# Fitting a minibinder to a *Barnesiella* DUF4252 protein

How does a small helical protein grip a surface that mixes oily and charged groups? This site on a DUF4252 domain-containing protein from *Barnesiella* offers hydrophobic strands and helices, with lysine and arginine among them. A binder must cover the nonpolar surface while leaving polar groups a partner or access to water.

Target sequence: MLVMKRLYKILITSLLLVGTSVAQAQEGLAIAPLFAGQYNHDKQAVVVLIKGDKLKEYHLSLFRSIAITDRPDDVALFEAAVRADSSKANNSETVKSGNNTIAGYYQLPPASPGGENRFILFRKLSPDDATLIYLEGHTQLDRLIKLFINKKQ

Starting binder, 75 residues: SEERLQEAVRLYIELSLRARPVGPPMSYALYLLGKAIKKAARELDEEEGDDDDDDEDVSGVDYEDAVAAGRAVLA

Predicted starting complex, target first:
Amino acid sequence: MLVMKRLYKILITSLLLVGTSVAQAQEGLAIAPLFAGQYNHDKQAVVVLIKGDKLKEYHLSLFRSIAITDRPDDVALFEAAVRADSSKANNSETVKSGNNTIAGYYQLPPASPGGENRFILFRKLSPDDATLIYLEGHTQLDRLIKLFINKKQ
Amino acid sequence: SEERLQEAVRLYIELSLRARPVGPPMSYALYLLGKAIKKAARELDEEEGDDDDDDEDVSGVDYEDAVAAGRAVLA
């Protein structure tokens, strides 16, 4: 039992080192635990990870998302995590319906000097449905928004 | 099928970044597109999409329906 406990701690440490070696730039963010695997087998969640050439036209290197349906507790959890990380943003844009913020777009500085910008995009489609997106790339929030909001260029 | 994956990815990203959500139709479109991306990635044996030990059932997802749902929201 004690030996298994020591091996478990060593495995966790090794996984963290491997994680940093593969440039997991979510390090230190409140949203990071949400992407740690808890939704991968959830039938009311769709987890998407996109890397590589498919992202080049967006100047992105990483696209991660979790879309949840009929999960008001998880929507609230996502909101709280995004709110905690929003204070780290150096550029942001929100969309409101009445007094409710229904979308938040946040640009965060790189995790380390010379790194890629980080982005958190959150959409509360209803009290029970939300999409949380994490992006990395050499781009800016306004460029991302222009590419998708205007459909032109 | 790489063309199919690219189209589904583009639609998923575009819907995900849309400034004005449209409620349940957008939720459904994102759900279908996300599953279609996973299905296409598994068929291509690529690292894109989700991990391989995810046992989420995507066998029933119609690629045409997912793309049609996404395009309808964007129209």

All structures and outcomes here come from computation, and none from experiment. Each trial alters the running best and is compared with it. Substitutions are always in the binder, and the residues they touch are the target's.

## 1. I13W

Ile13, in the binder's first helix, packs against target Phe63 and Phe148. What does tryptophan do between these rings?

Prediction: Binding is reduced. The variant cannot be placed with confidence, so its contacts are unknown, but the indole may be too large.

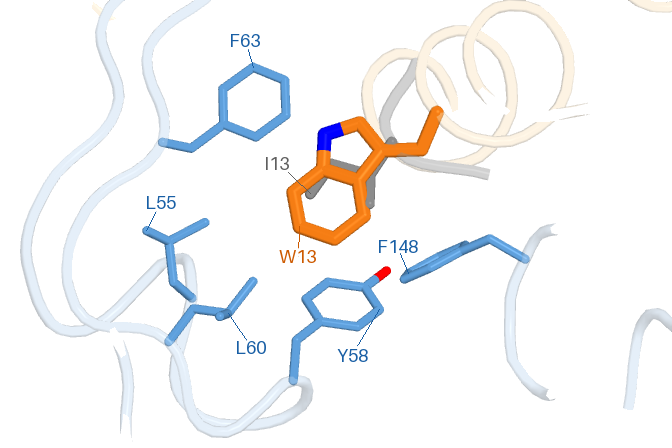
I13W near target Phe63 and Phe148, with the old side chain gray, the new one orange and target residues blue. These views use one predicted model apiece and draw its polar contacts as dashes; a bond that most other predictions lack is treated as absent in the text.

## 2. Q6H/R20E/E56W

Binder Gln6 rests on target Lys54, Arg20 grazes Arg123, and Glu56 has no lasting contact. What follows from replacing all three?

Prediction: Binding is essentially unchanged, and the starting design stays. His6 and Glu20 repeat the old contacts, while Trp56 hydrogen-bonds to the backbone of target Asn40 without evident net benefit.

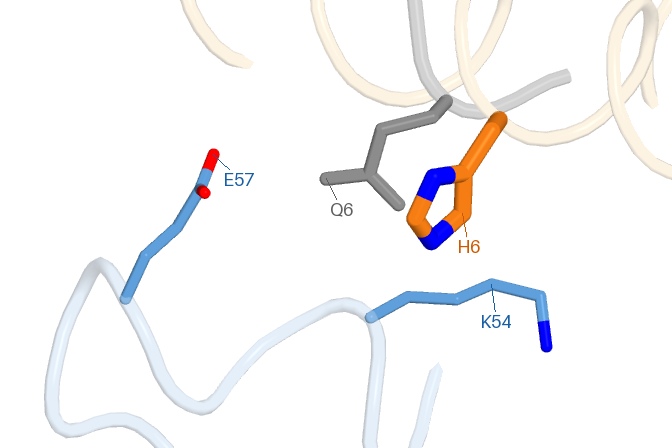
Q6H beside target Lys54 and Glu57.

## 3. M26R

Binder Met26, in a loop, lies against target Arg123 and Leu125. How does a positive charge fare here?

Prediction: This is a better predicted binder and becomes the running best. Arg26 keeps only Leu125, but the pose shifts, bringing binder Gln6 onto target Glu57 and Tyr58. The repositioning may matter more than the charge.

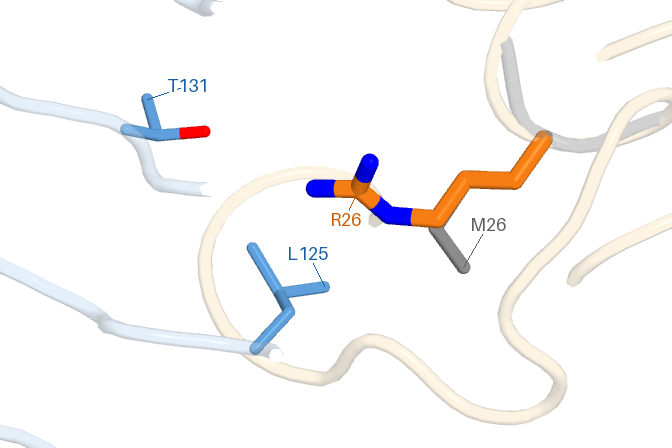
M26R near target Leu125 and Thr131, with the old binder overlaid on the new pose.

## 4. L5G/Y12E

Binder Leu5 covers target Ile50 and Lys54. Tyr12 spans Val46, Val48 and Phe63 and hydrogen-bonds to Ser65. How do glycine and glutamate compare?

Prediction: The pair brings a predicted loss. The pose moves, Gly5 loses contact, and Glu12 holds only Val48. Both give up hydrophobic surface, so either could be responsible.

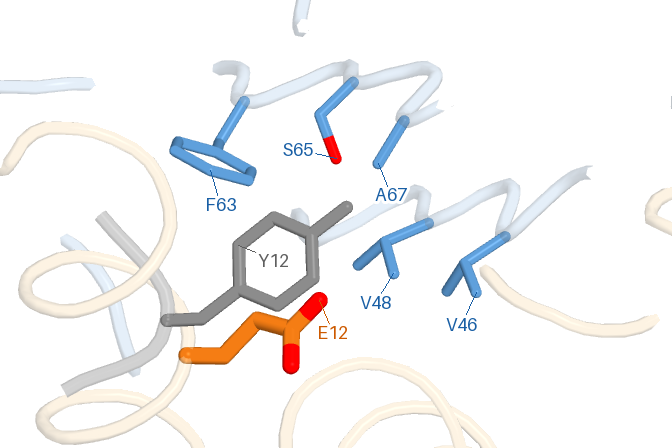
Y12E among target Val46, Val48, Phe63 and Ser65.

## 5. G34H

Gly34, in the binder's second helix, lightly touches target Val46 and Val48. What happens when it gains a side chain?

Prediction: Binding is sharply reduced, and no reliable pose emerges. Glycine probably lets the helix lie closer to the strand than histidine allows.

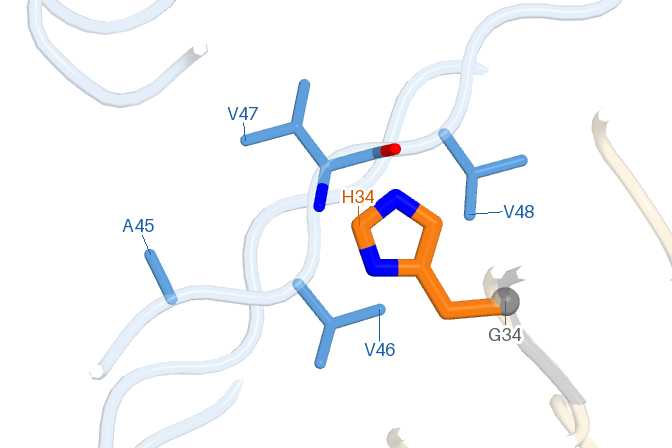
G34H near target Val46 and Val48, with the variant overlaid on the earlier pose.

## 6. L44A

Binder Leu44 leans on target Lys54. What does trimming it to alanine do?

Prediction: The result is a poorer predicted binder. Ala44 loses the contact, and the shifted pose takes binder Gln6 off target Glu57 and Tyr58. Leucine likely suits the lysine's hydrocarbon stem.

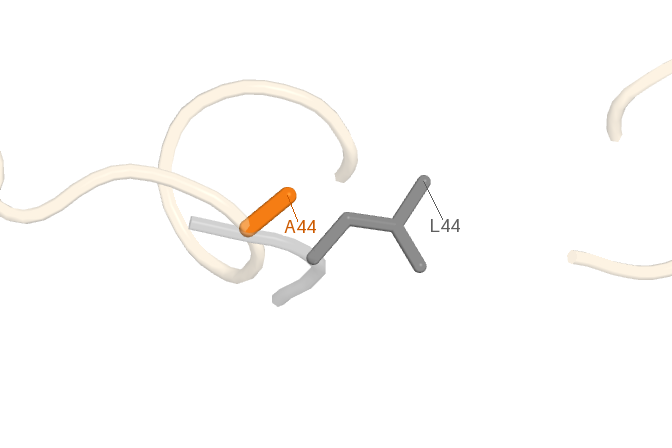
L44A, with the old binder overlaid on the new pose and no target residue near enough to draw.

## 7. A41R/L44M

Binder Ala41 and Leu44 both pack against target Lys54. How do longer side chains behave?

Prediction: Binding is reduced. In a shifted pose, Arg41 packs on target Leu49 and hydrogen-bonds to its backbone, while Met44 only brushes Lys54. The looser hold on that lysine may be the cost.

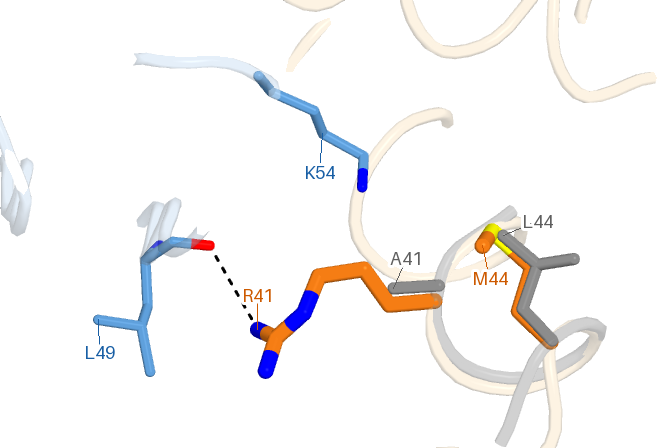
A41R/L44M near target Leu49 and Lys54, with the old binder overlaid on the new pose.

## 8. V9A/E14R/D45E

Binder Val9 touches target Leu55 and Phe63, while Glu14 and Asp45 form salt bridges with Lys151 and Lys54, respectively. What is the combined effect?

Prediction: There is a predicted loss. Ala9 barely reaches the target, Arg14 lies on Phe148 and Gln153, and Glu45 has no stable partner. Thinner packing and the lost salt bridges could each contribute.

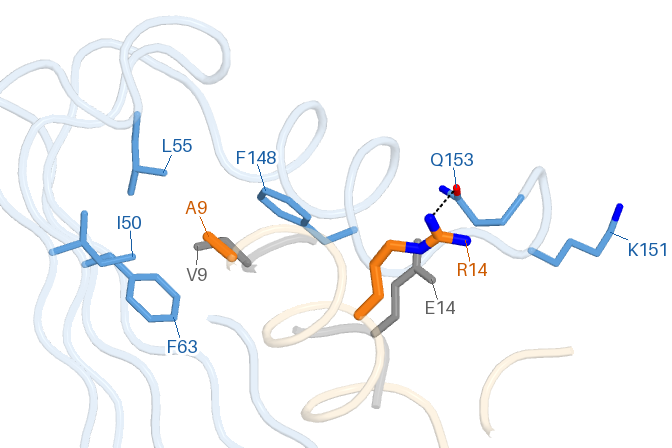
E14R and V9A near target Leu55, Phe63, Phe148 and Lys151.

## 9. E14Q/A41S

Binder Glu14 pairs with target Lys151, and Ala41 sits against Lys54. What do two neutral polar residues offer?

Prediction: Binding is improved, and both substitutions carry forward. Gln14 trades the salt bridge for packing on Phe148, while Ser41 hydrogen-bonds to Lys54. Either may explain the gain, but that salt bridge appears dispensable.

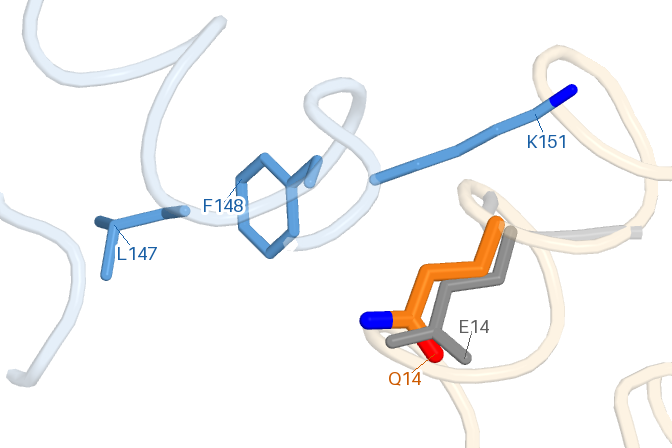
E14Q near target Leu147, Phe148 and Lys151.

## 10. I37V/L44Y

Binder Ile37 meets target Ile50, and Leu44 meets Lys54. What if one shrinks and the other grows?

Prediction: This variant is a poorer predicted binder. Both contacts survive, and Tyr44 adds a hydrogen bond to target Asp53. However, binder Gln6 loses its packing on Glu57 and Tyr58, which may outweigh that bond.

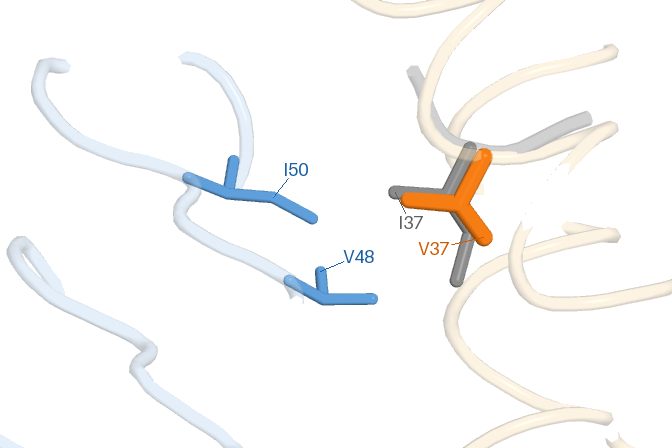
I37V beside target Val48 and Ile50.

## 11. R10H/A19M

Binder Arg10 lies on target Phe148, and Ala19 just reaches Arg123. How do histidine and methionine fare?

Prediction: The predicted loss is large. Yet His10 hydrogen-bonds to Tyr58, and Met19 packs against Val95, Ile102 and Arg123. Binder Leu5 and Gln6 lose some packing, but the contacts do not clearly explain so steep a drop.

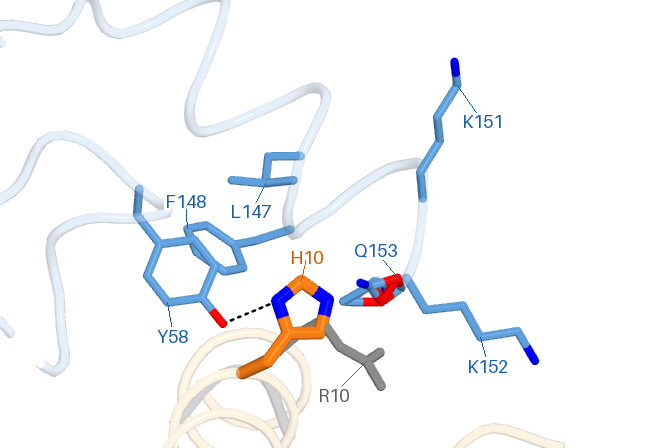
R10H near target Tyr58, Leu147 and Phe148.

## 12. R18D

Binder Arg18 skims target Arg123 and the stretch from Phe148 to Lys151. What does reversing its charge do?

Prediction: Binding is greatly reduced. Asp18 makes a backbone hydrogen bond with Arg123, but binder Arg26 now approaches that same arginine, and packing thins along the first helix. The cost may lie in these indirect changes.

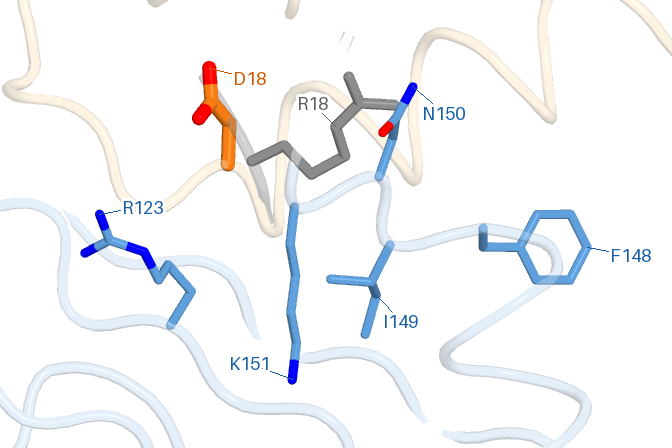
R18D near target Arg123, Ile149 and Lys151.

## 13. Y31R

Binder Tyr31 makes only glancing contact with target Val46. How does arginine compare?

Prediction: A predicted gain makes this the running best. Arg31 hydrogen-bonds to the backbone of target Lys43. A long, flexible donor seems to suit this loop better than a loosely placed ring.

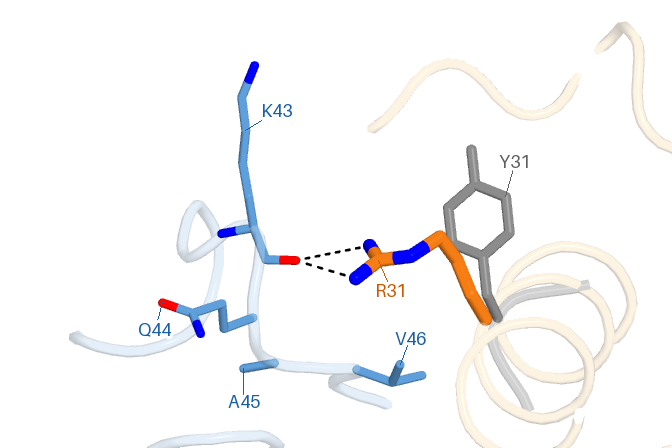
Y31R near target Lys43, Gln44 and Val46.

## 14. Q6L/S16V/V22N

Binder Gln6 packs on target Glu57 and Tyr58, Ser16 on Thr131, and Val22 on Leu125 and Asp129. What comes of swapping their polar and nonpolar characters?

Prediction: Binding is improved, and all three substitutions are kept. The pose shifts and Asn22 loses contact, but Leu6 adds Leu55. Val16 nestles against Leu121, Thr131 and Ile133, with backbone hydrogen bonds to Tyr105 and Arg123. Fuller hydrophobic burial is plausible, though no single substitution can be credited.

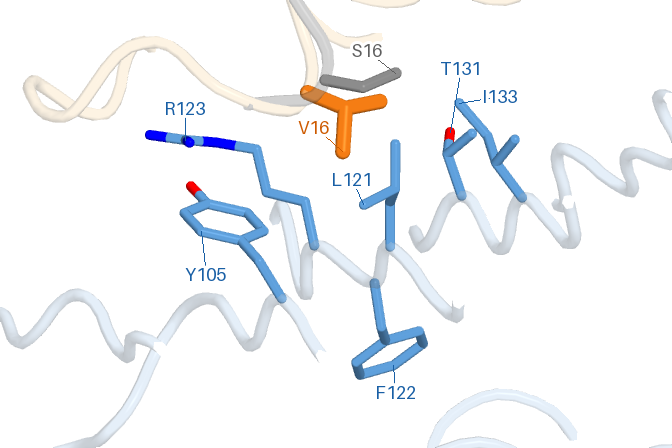
S16V near target Tyr105, Leu121, Thr131 and Ile133, with the old binder overlaid on the new pose.

## 15. R10E/L15Y

Binder Arg10 packs on target Phe148 and hydrogen-bonds to the Leu147 backbone, while Leu15 grazes Arg123. What do an acid and an aromatic ring do here?

Prediction: This is a much poorer predicted binder. Glu10 loses the hydrogen bond, Tyr15 settles on Arg123 and Leu125, and binder Leu5 and Leu6 leave target Leu55. Either substitution might unseat the helix.

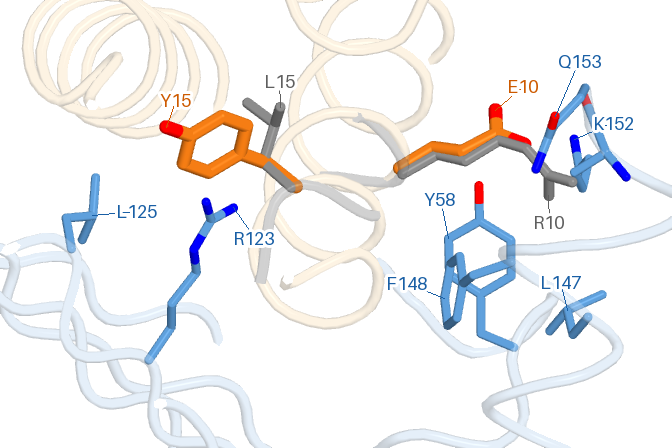
R10E/L15Y near target Arg123, Leu125, Leu147 and Phe148.

## 16. R18D/R26A

Binder Arg18 now packs on target Ile149 and makes a backbone hydrogen bond with Arg123. Arg26 lies against Leu125 and the like-charged Arg123. What happens when both arginines go?

Prediction: The pair gives a predicted gain and enters the running best. Asp18 and Ala26 hardly touch the target, but binder Leu15 and Ala19 engage Arg123, and Pro21 reaches Ser97. Relieved repulsion may explain the contrast with trial 12, although the surrounding design has also changed.

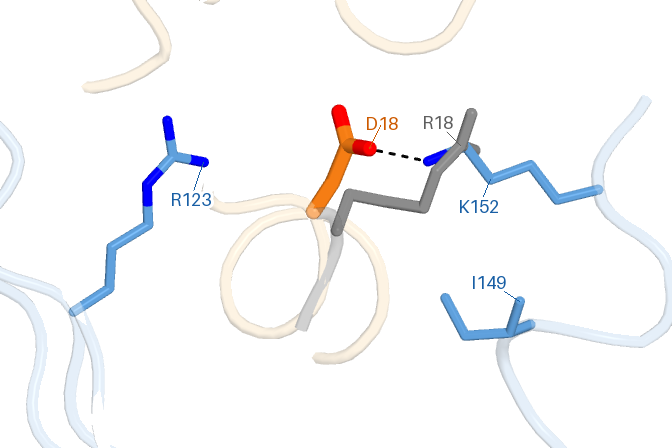
R18D near target Arg123, Ile149 and Lys152.

## 17. L15Y

Binder Leu15 makes a backbone hydrogen bond with target Arg123. What does tyrosine do on its own?

Prediction: Binding falls steeply. That bond survives, while binder Gln14 loses its bond to the Phe148 backbone. The contacts explain little, but tyrosine alone is costly and may also account for trial 15.

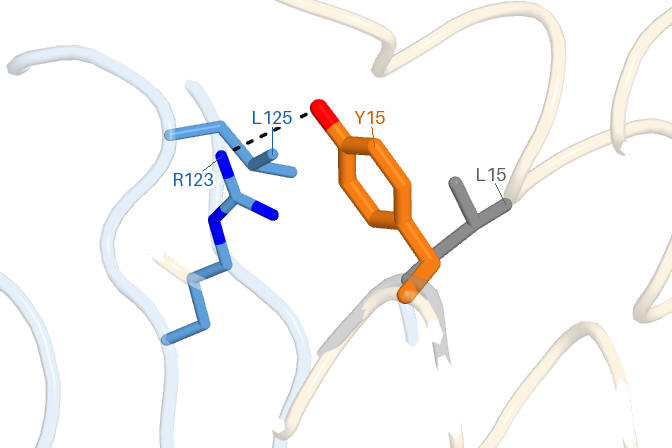
L15Y beside target Arg123 and Leu125.

## 18. V16T

Binder Val16 packs against target Leu121, Thr131 and Ile133. How does a hydroxyl in place of a methyl fare?

Prediction: Binding is about the same, so valine stays. Thr16 keeps Leu121, Ile133 and the backbone hydrogen bond to Tyr105, suggesting that the branched shape matters more than polarity.

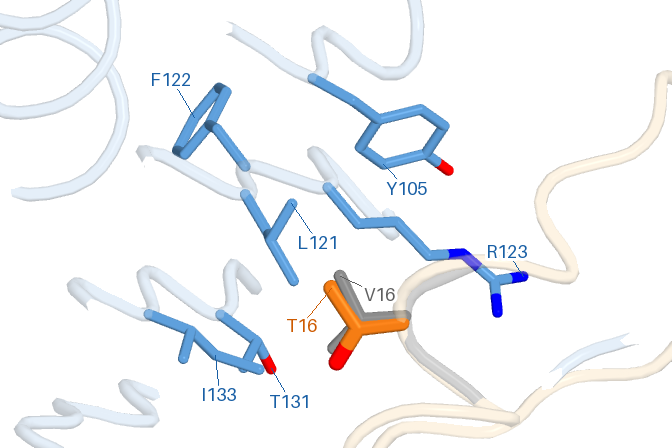
V16T among target Tyr105, Leu121, Thr131 and Ile133.

## 19. Y12W/A19W/K38I

Binder Tyr12 covers target Phe63, Thr131 and Ile133 and hydrogen-bonds to Ser65. Ala19 touches Val95 and Arg123, while Lys38 packs on Val48 and hydrogen-bonds to the Val47 backbone. What does more hydrophobic surface bring?

Prediction: It brings a large predicted loss. Trp12 adds Ala67 and Trp19 trades Arg123 for Ile102, but Trp12 and Ile38 forfeit the hydrogen bonds. Those missing bonds, or crowding, may be responsible.

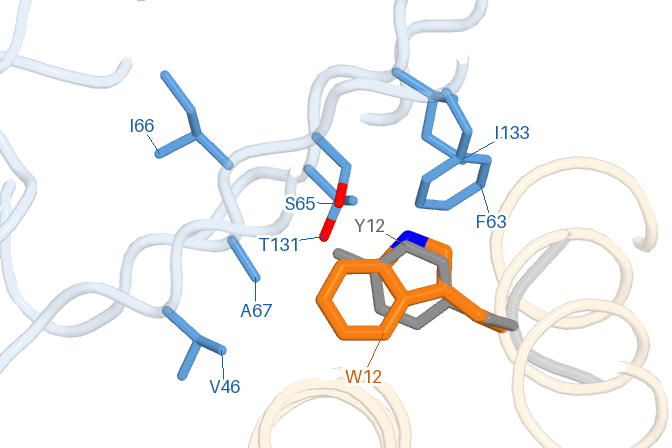
Y12W among target Phe63, Ser65, Ala67 and Ile133.

## What this target wants

The best design comes from trial 16 and carries Q6L/E14Q/S16V/R18D/V22N/R26A/Y31R/A41S. It is a far better predicted binder than the start, with a confidently modelled interface.

Final binder: SEERLLEAVRLYIQLVLDARPNGPPASYALRLLGKAIKKASRELDEEEGDDDDDDEDVSGVDYEDAVAAGRAVLA

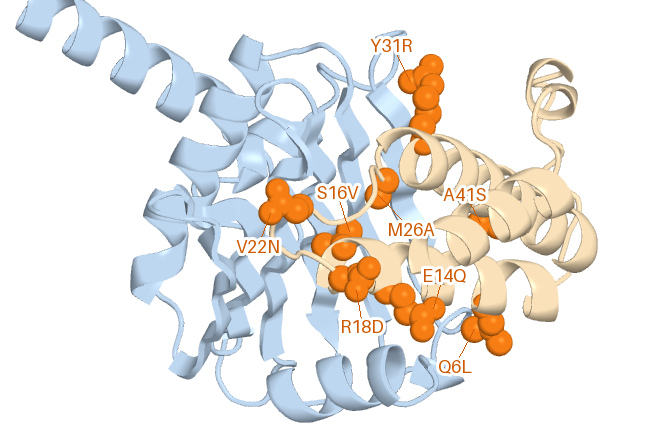
The final complex, with the target pale blue, the binder pale orange and side chains that differ from the start as orange spheres.

The predictions favor a first helix with a closely fitted aliphatic face. Binder Leu5, Leu6, Val9 and Ile13 cover target Leu55, Tyr58, Phe63 and Phe148. A small branched residue at binder position 16 meets target Leu121 and Ile133, and binder Leu17 packs on target Tyr105, Ile145 and Ile149. Along the second helix, the favored design keeps glycine at 34, isoleucine at 37 against target Val48 and Ile50, and leucine at 44 against target Lys54.

Around this core, it places polar groups where they have partners. Binder Tyr12 bonds to target Ser65, and binder Ser41 and Asp45 engage target Lys54. Binder Arg10, Gln14, Arg31 and Lys38 hydrogen-bond to the target's backbone. Several of these are tested only in combination, so their individual worth is uncertain.

The predictions argue against large rings at binder positions 13, 15 and 34 and, more tentatively, against bulk at 19. Charge near target Arg123 needs judging in context, since both Asp18 and Arg26 appear in gains and in losses. New contacts alone are a poor guide, as several variants add them and still lose predicted binding.